Reading the interface between a minibinder and a protein-disulfide reductase

The target was a protein-disulfide reductase from Ecdysozoa, possibly a single domain of the full protein. All structures and outcomes described here were computed, and no affinity was measured.

Target sequence: DKVVGLYFSAHWCPPCRQFTPVLRDFYGELEDSGEFEVVFVSFDRSEADLKKYMDEAHGDWYYVPFGSPKIQELATKYGVSGIPALIIIKGDGKEITKNGRADVQGKPPKAALSAWKAA

Starting minibinder: GKEYYARLVYDGRANRMFAVASEYAHLSEAERIRRLKAMLEREFREYLRFEGLSGDFTVEVFVEN

Predicted starting complex, target first:
Amino acid sequence: DKVVGLYFSAHWCPPCRQFTPVLRDFYGELEDSGEFEVVFVSFDRSEADLKKYMDEAHGDWYYVPFGSPKIQELATKYGVSGIPALIIIKGDGKEITKNGRADVQGKPPKAALSAWKAA
Amino acid sequence: GKEYYARLVYDGRANRMFAVASEYAHLSEAERIRRLKAMLEREFREYLRFEGLSGDFTVEVFVEN
């Protein structure tokens, strides 16, 4: 029932820094429903930079710990070739869409969530 | 909005970024690409400065097919 946004991003990445506050506002509209969660998958090169980025711009969501092999595993599994990327998946890991960024930027949050759940 | 990709090369590593140039939507595509490249260069240079890092880098912007 829960939809998850795997958010591949990094502090050094200017388009990421521009997108993150948009995602934070989007997430904030859906946060209390319990139907949408974000997991930050960092391409940062230090834990300090990962934490600084989250403190400066991120919503109150989860992240993969710095140094975890899951970072590359997830990027490979979902075919992530560049950032920012927002891959929308079901709770069991099935991919709904790779176009999460476009959906977040182009649709009201409830409409985007409805479309993801219907897919 | 129209998606562009950019290739950042810094410290011997290439990184692919995706950007939407919505704030430049009223400009021609060539002008959007120039403005996007300039913005990415400025923002990455500022990032390096704030982090106390140095070194040359390049940014190239492409229309994704």
């Amino acid at each position: 029932d829960k939809v998850v946004g795997l958010y591949f991003s990094a502090h050094w990445c200017p388009p990421c820094r521009q997108f993150t506050p948009v995602l934070r506002d989007f997430y904030g509209e859906l946060e209390d429903s319990g139907e949408f969660e974000v997991v930050f998958v960092s391409f940062d090169r230090s834990e300090a930079d990962l934490k600084k980025y989250m403190d400066e711009a991120h919503g109150d969501w989860y992240y993969v710990p710095f140094g975890s092999p899951k970072i590359q595993e997830l990027a490979t599994k979902y075919g992530v070739s560049g950032i920012p990327a927002l891959i929308i998946i079901k709770g069991d890991g099935k991919e709904i869409t790779k176009n999460g960024r476009a959906d977040v930027q182009g649709k009201p949050p409830k409409a985007a969530l409805s479309a993801w759940k219907a897919a | 909005g129209k998606e562009y990709y950019a290739r950042l090369v810094y410290d011997g590593r290439a990184n692919r970024m995706f950007a939407v140039a919505s704030e430049y939507a009223h400009l021609s595509e060539a002008e959007r690409i120039r403005r996007l490249k300039a913005m990415l260069e400025r923002e990455f240079r500022e990032y390096l400065r704030f982090e106390g890092l140095s070194g040359d880098f390049t940014v190239e912007v492409f229309v994704e097919n």

In the starting model, the binder's second strand lay along a target loop, with R16 and F18 making backbone hydrogen bonds to target I83. Binder L8, N15, M17, F44 and Y47 gathered around target W12, while M17, A19, L40 and E43 covered the target's neighbouring prolines, P14 and P15. Charged residues flanked this largely nonpolar centre. Binder E3 paired with target R101 and binder E51 with target K52, although E51 also lay near the like charge of target D49, as did binder R13 near target R45.

Each variant was made from the working design, meaning the best design up to that point, and compared with it. All substitutions were in the binder.

1. E3D/F44V shortened the first-strand glutamate that paired with target R101 and removed the helix ring resting on target W12. With these substitutions made, the binder was predicted to bind far worse. No reliable bound pose emerged, and either change could have been responsible. The starting design was retained.

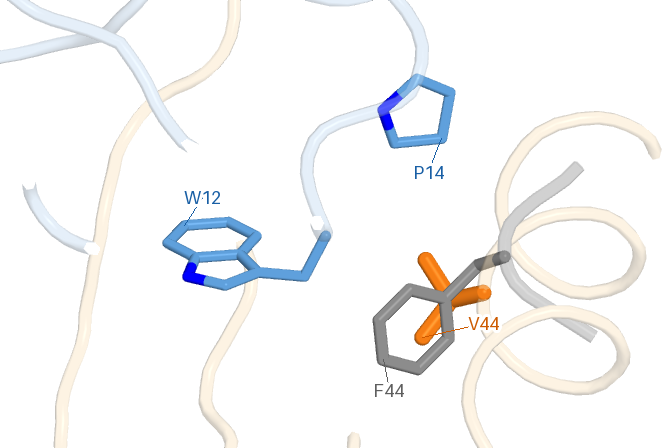
F44V beside target W12 and P14, with the old side chain gray, the new one orange and target residues blue. These views use one predicted model apiece and draw its polar contacts as dashes; the text follows the consensus of the predictions, so the two can differ.

2. F44V alone made the same change against target W12 while leaving binder E3 intact. The computed outcome was a greatly destabilized complex, again without a dependable pose. This substitution was therefore sufficient for a large loss, probably because a short, branched valine could not replace the broad surface that phenylalanine offered the tryptophan.

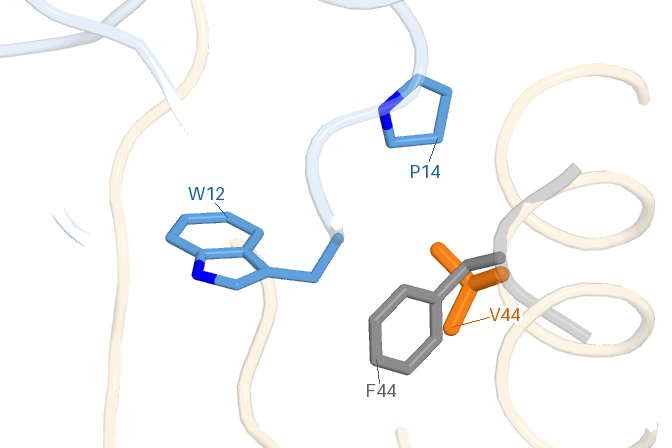
F44V shown with target W12 and P14.

3. E43K/E51I replaced two helix glutamates, the first lying against target P14 and the second paired with target K52 near D49. This variant was expected to bind much more weakly than the working design, and it could not be placed with confidence. Losing the salt bridge while making the helix more positive may have hurt, but the effects were not separated.

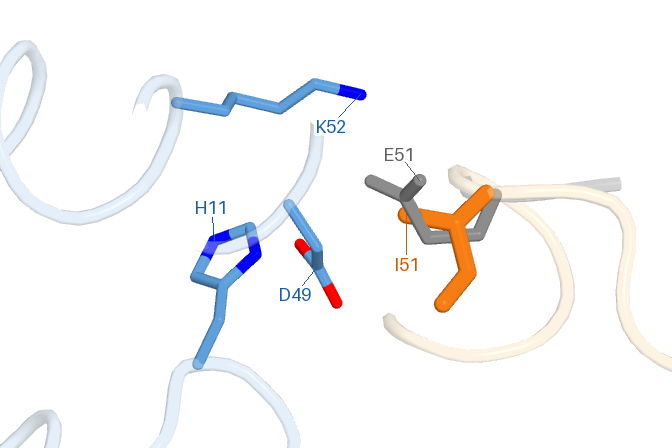
E51I near target H11, D49 and K52, with the variant superimposed on the working design's pose.

4. M17Y/A19F put aromatic rings at a strand position touching target W12, C13 and P15 and a loop position touching P15. According to the model, the pair probably lowered affinity sharply. The bound arrangement was uncertain. Crowding around target P15 was a plausible cause, though neither ring was tested alone.

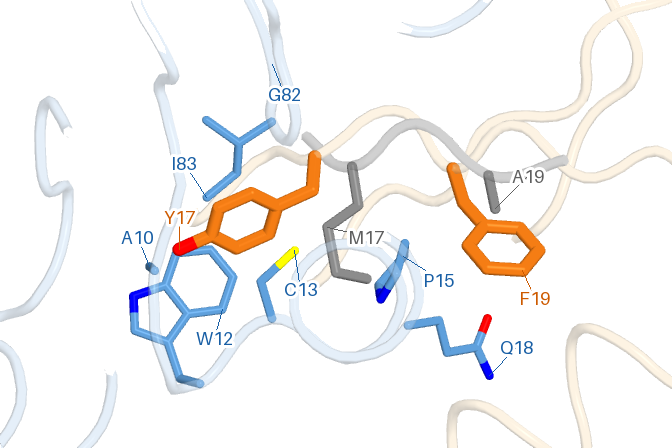
M17Y/A19F overlaid on the working design's pose, among target A10, W12, C13, P15, Q18, G82 and I83.

5. R13W/F44V removed the positive charge near target R45 together with the ring on target W12. The variant was a worse predicted binder than the working design and had no trustworthy pose. The loss was milder than with F44V alone, hinting that tryptophan at binder position 13 offered some compensation, perhaps by relieving charge repulsion.

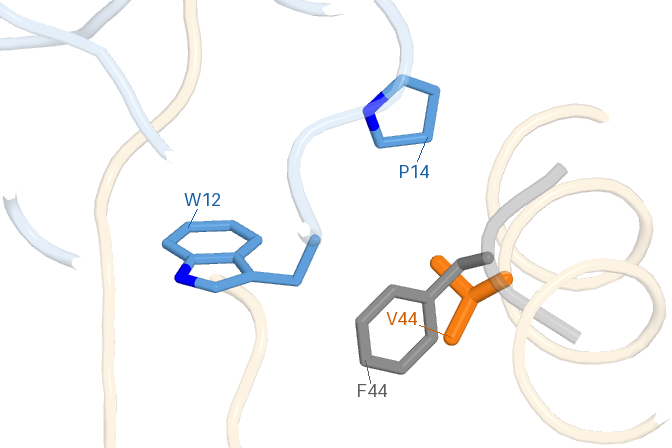
The F44V substitution of this pair, next to target W12 and P14.

6. R16M/L40R changed the strand arginine that lay against target G82 and bonded to the I83 backbone, along with the helix leucine covering target P14 and P15. The computed effect was strongly unfavorable for binding, leaving no clear contacts to examine. A charged arginine might have suited the nonpolar proline rings poorly, but R16M could also have contributed.

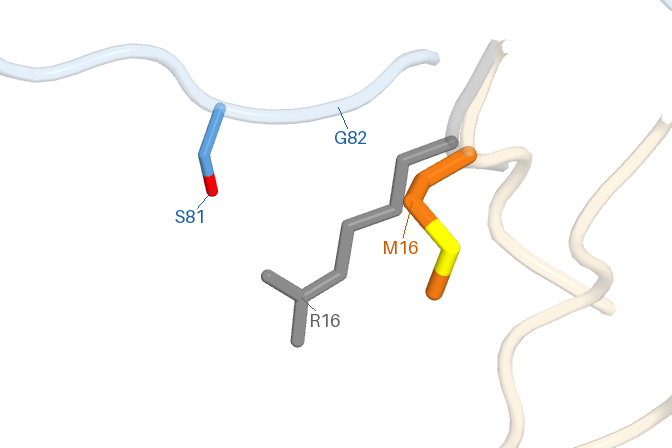
R16M beside target S81 and G82, with the variant placed on the working design's pose.

7. V20Y/E51H enlarged a loop valine that grazed target R101 and Q105 and replaced the glutamate near target D49 and K52. With both in place, the binder was predicted to bind about equally well. Y20 rested against R101 and Q105, while H51 hydrogen-bonded to D49 and the K52 salt bridge disappeared. The changes may have offset each other or each mattered little, and neither was kept.

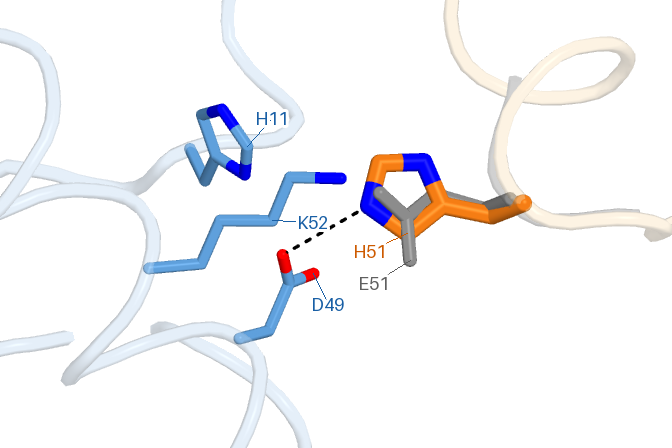
E51H with target H11, D49 and K52.

8. L40I/F44Q reshaped the side chain over target P14 and P15 and exchanged the ring on target W12 for an amide. The modelled result was a much less stable complex with no well-defined pose. In light of F44V, losing the ring was the likelier cause, although this variant could not establish that.

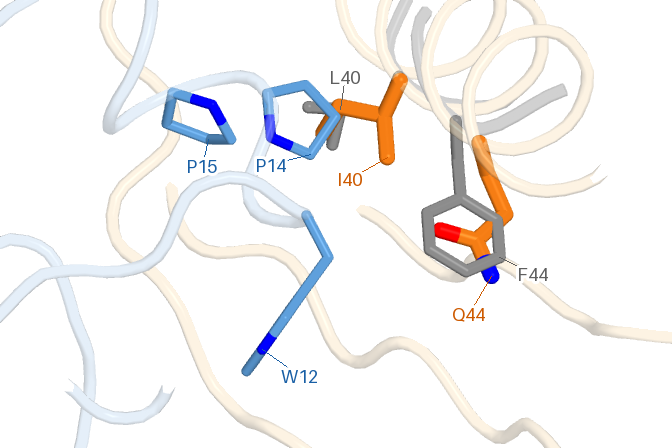
L40I/F44Q facing target W12, P14 and P15.

9. N15Q lengthened a strand residue that touched target W12 and hydrogen-bonded to target R45. The variant was expected to bind about as tightly as the working design. Glutamine made the same contacts, suggesting that the site accommodated a longer amide without gaining anything from it. Asparagine stayed.

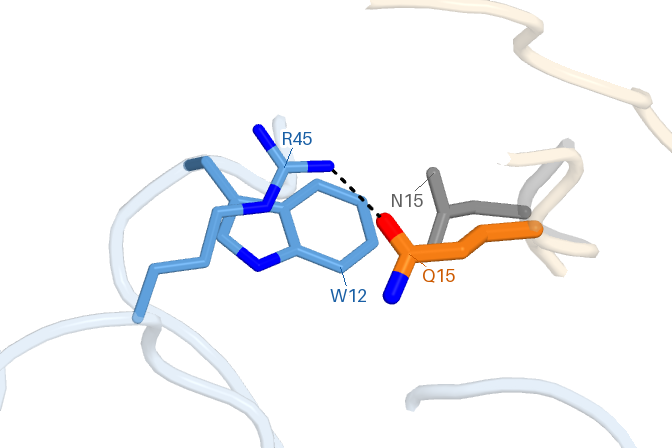
N15Q alongside target W12 and R45.

10. R16K exchanged one positive side chain for another where the binder met target G82 and paired with the I83 backbone. By the model's estimate, affinity probably changed little. Lysine preserved those interactions and also touched target S81. Backbone hydrogen bonds do not involve the side chain directly, which may explain the tolerance. The substitution was not carried forward.

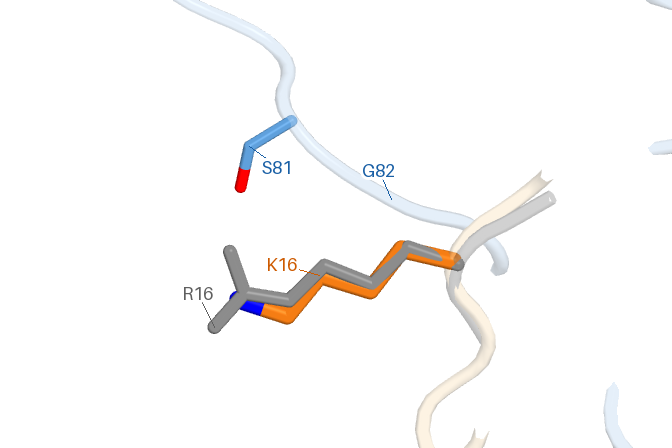
R16K next to target S81 and G82.

11. E3W placed a large, uncharged ring where glutamate had formed a salt bridge with target R101. The variant was computed to be a poorer binder than the working design, and its placement was unreliable. Tryptophan could not keep the charge pair, but its bulk might have mattered as much, so the result did not show that the salt bridge was essential.

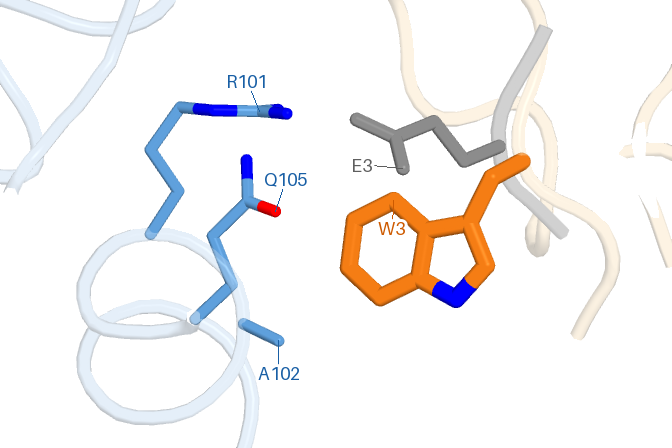
E3W near target R101, A102 and Q105, with the variant overlaid on the working design's pose.

12. L40I/F50E altered the leucine over target P14 and P15 and put a negative charge at a helix position with no consistent target contact. Once both were made, the binder was predicted to bind better. I40 still covered the prolines, E50 just reached target R17, and binder F18 lost its packing against target I83. Attraction between E50 and R17 may have helped, but that faint contact did not settle which substitution mattered. This variant became the working design.

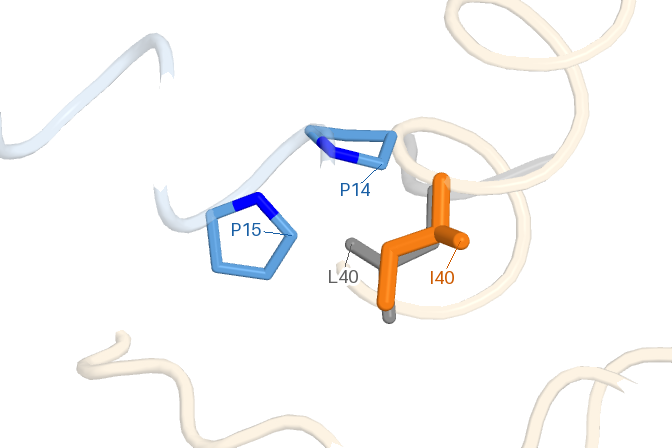
L40I against target P14 and P15.

13. I40W greatly enlarged the newly installed residue over target P14 and P15. The predicted outcome was severe destabilization of the complex, without a credible pose. A space that had accepted leucine and isoleucine was probably too tight for an indole ring, and I40 remained.

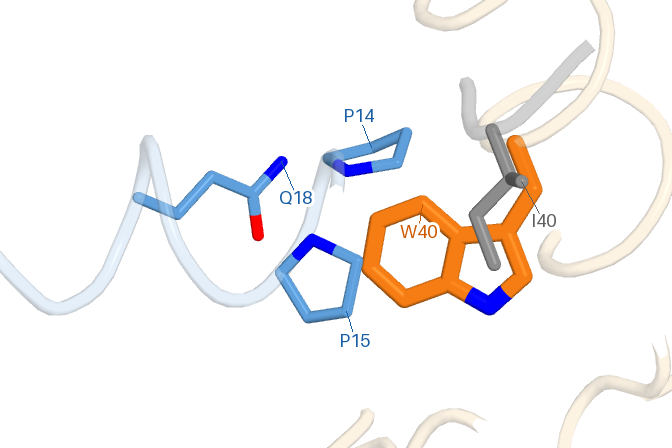
I40W with target P14, P15 and Q18.

14. N15I made a nonpolar substitution at the strand asparagine, which in this working design rested on target W12. The expectation from the model was much weaker binding, and the variant's contacts could not be assigned. Asparagine and the tolerated glutamine are both unbranched at the first side-chain carbon, so isoleucine's branch close to the backbone may have fitted badly.

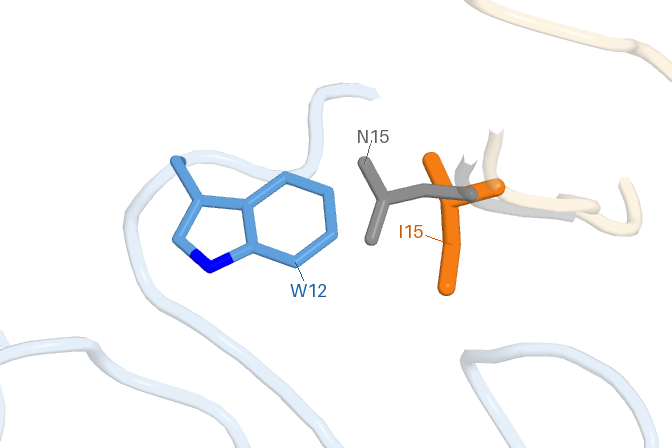
N15I beside target W12.

15. F18Y/F44W enlarged two phenylalanines. Binder F18 had lain against target G82 and bonded to the I83 backbone, while F44 had covered target W12. The model indicated that affinity probably fell steeply, and it gave no convincing pose. Keeping both positions aromatic was evidently insufficient. The added hydroxyl, the larger ring or both may have disturbed a close fit.

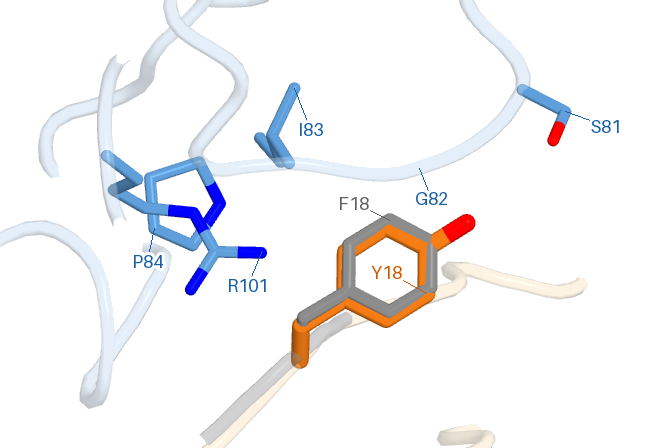
F18Y among target S81, G82, I83, P84 and R101.

16. F44L/E51K replaced the ring on target W12 and reversed the charge that had paired with target K52 near D49. The variant was a far worse predicted binder than the working design. L44 touched target P14 instead of W12, and K51 formed a salt bridge with D49. Lost tryptophan packing was a likely cause, consistent with F44V, although the charge reversal was not tested alone.

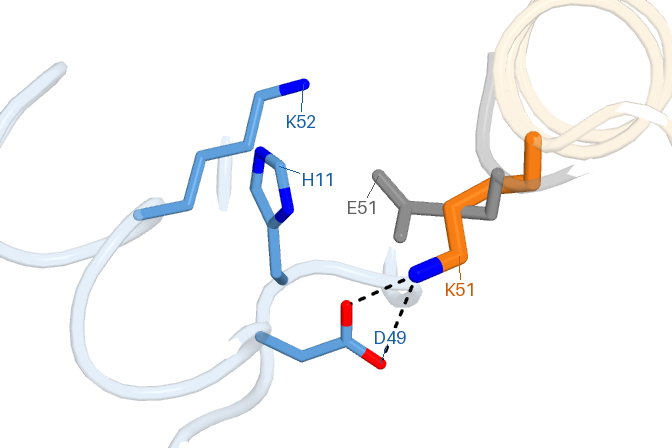
E51K near target H11, D49 and K52.

17. V20D introduced a negative charge at the loop position that lightly brushed target R101 and Q105. The computed effect was favorable for binding. D20 only skimmed Q105, while elsewhere binder R13 came to rest against target R45. These contacts did not readily explain the gain. Longer-range attraction to R101 was possible, but D20 made no salt bridge. V20D joined L40I/F50E in the working design.

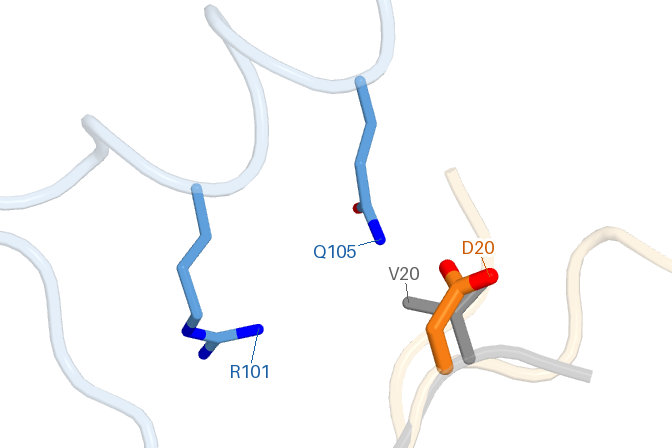
V20D with target R101 and Q105.

18. N15L/E43Q changed the asparagine that now touched target W12 and hydrogen-bonded to R45, and neutralized the glutamate that touched target P14 and hydrogen-bonded to Q18. With this pair introduced, the binder was predicted to bind better. L15 nestled against target W12, C13, F43 and I83, while Q43 stayed on P14, and both hydrogen bonds were lost. Elsewhere, binder Y10 and D11 engaged target R45 and binder R13 reached W12. Binder E3, M17 and A19 gave up their contacts with target R101, W12 and P15, respectively. Leucine, branching farther from the backbone than isoleucine, plausibly filled a nonpolar recess, though E43Q may have shared the credit. Both substitutions were kept.

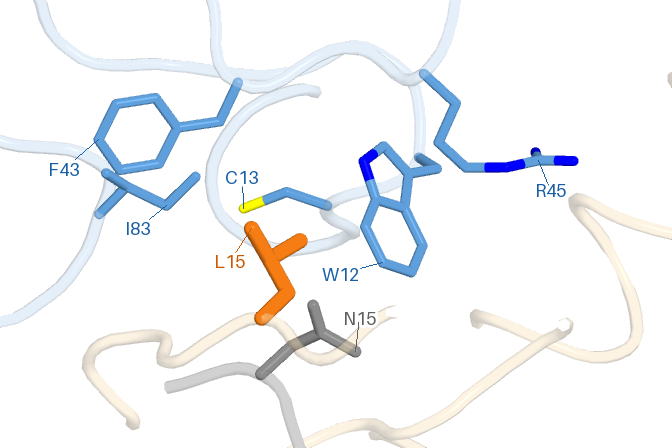
N15L among target W12, C13, F43, R45 and I83.

The best design overall carried N15L/V20D/L40I/E43Q/F50E. It was predicted to bind far better than the starting design, with a confidently modelled interface.

Final sequence: GKEYYARLVYDGRALRMFADASEYAHLSEAERIRRLKAMIERQFREYLREEGLSGDFTVEVFVEN

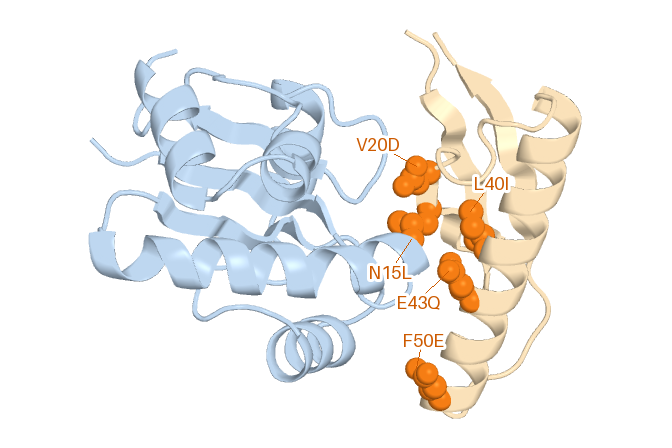
The whole final complex, with the target pale blue, the binder pale orange and side chains that differ from the start shown as orange spheres.

For this target, the predictions favored a binder strand paired with the backbone of target I83 through positions 16 and 18, beside closely fitted side chains around target W12, P14 and P15. Binder position 16 accepted arginine or lysine. In the final model, binder F18 lay against target G82, I83, P84 and R101, and binder M17 spanned target C13 to P15. The clearest preference was for phenylalanine at binder position 44, joined around W12 by L8 and Y47. Leucine appeared to suit position 15. Position 40 tolerated leucine or isoleucine, although I40 was not among the final contacts.

Around that centre, the favored design set acidic side chains against the target's basic ones, pairing binder D11, E50 and E51 with target R45, R17 and K52, respectively. Aspartate was also preferred to valine at binder position 20, without an obvious partner.

The predictions argued against valine at binder position 44, isoleucine at 15 and tryptophan at 3 or 40. Less certainly, because they came in pairs, they disfavored other replacements of F44, added bulk at positions 17 to 19, and positive charges at 40, 43 or 51. Near the target's tryptophan and prolines, a side chain's shape appeared to matter as much as its nonpolar character.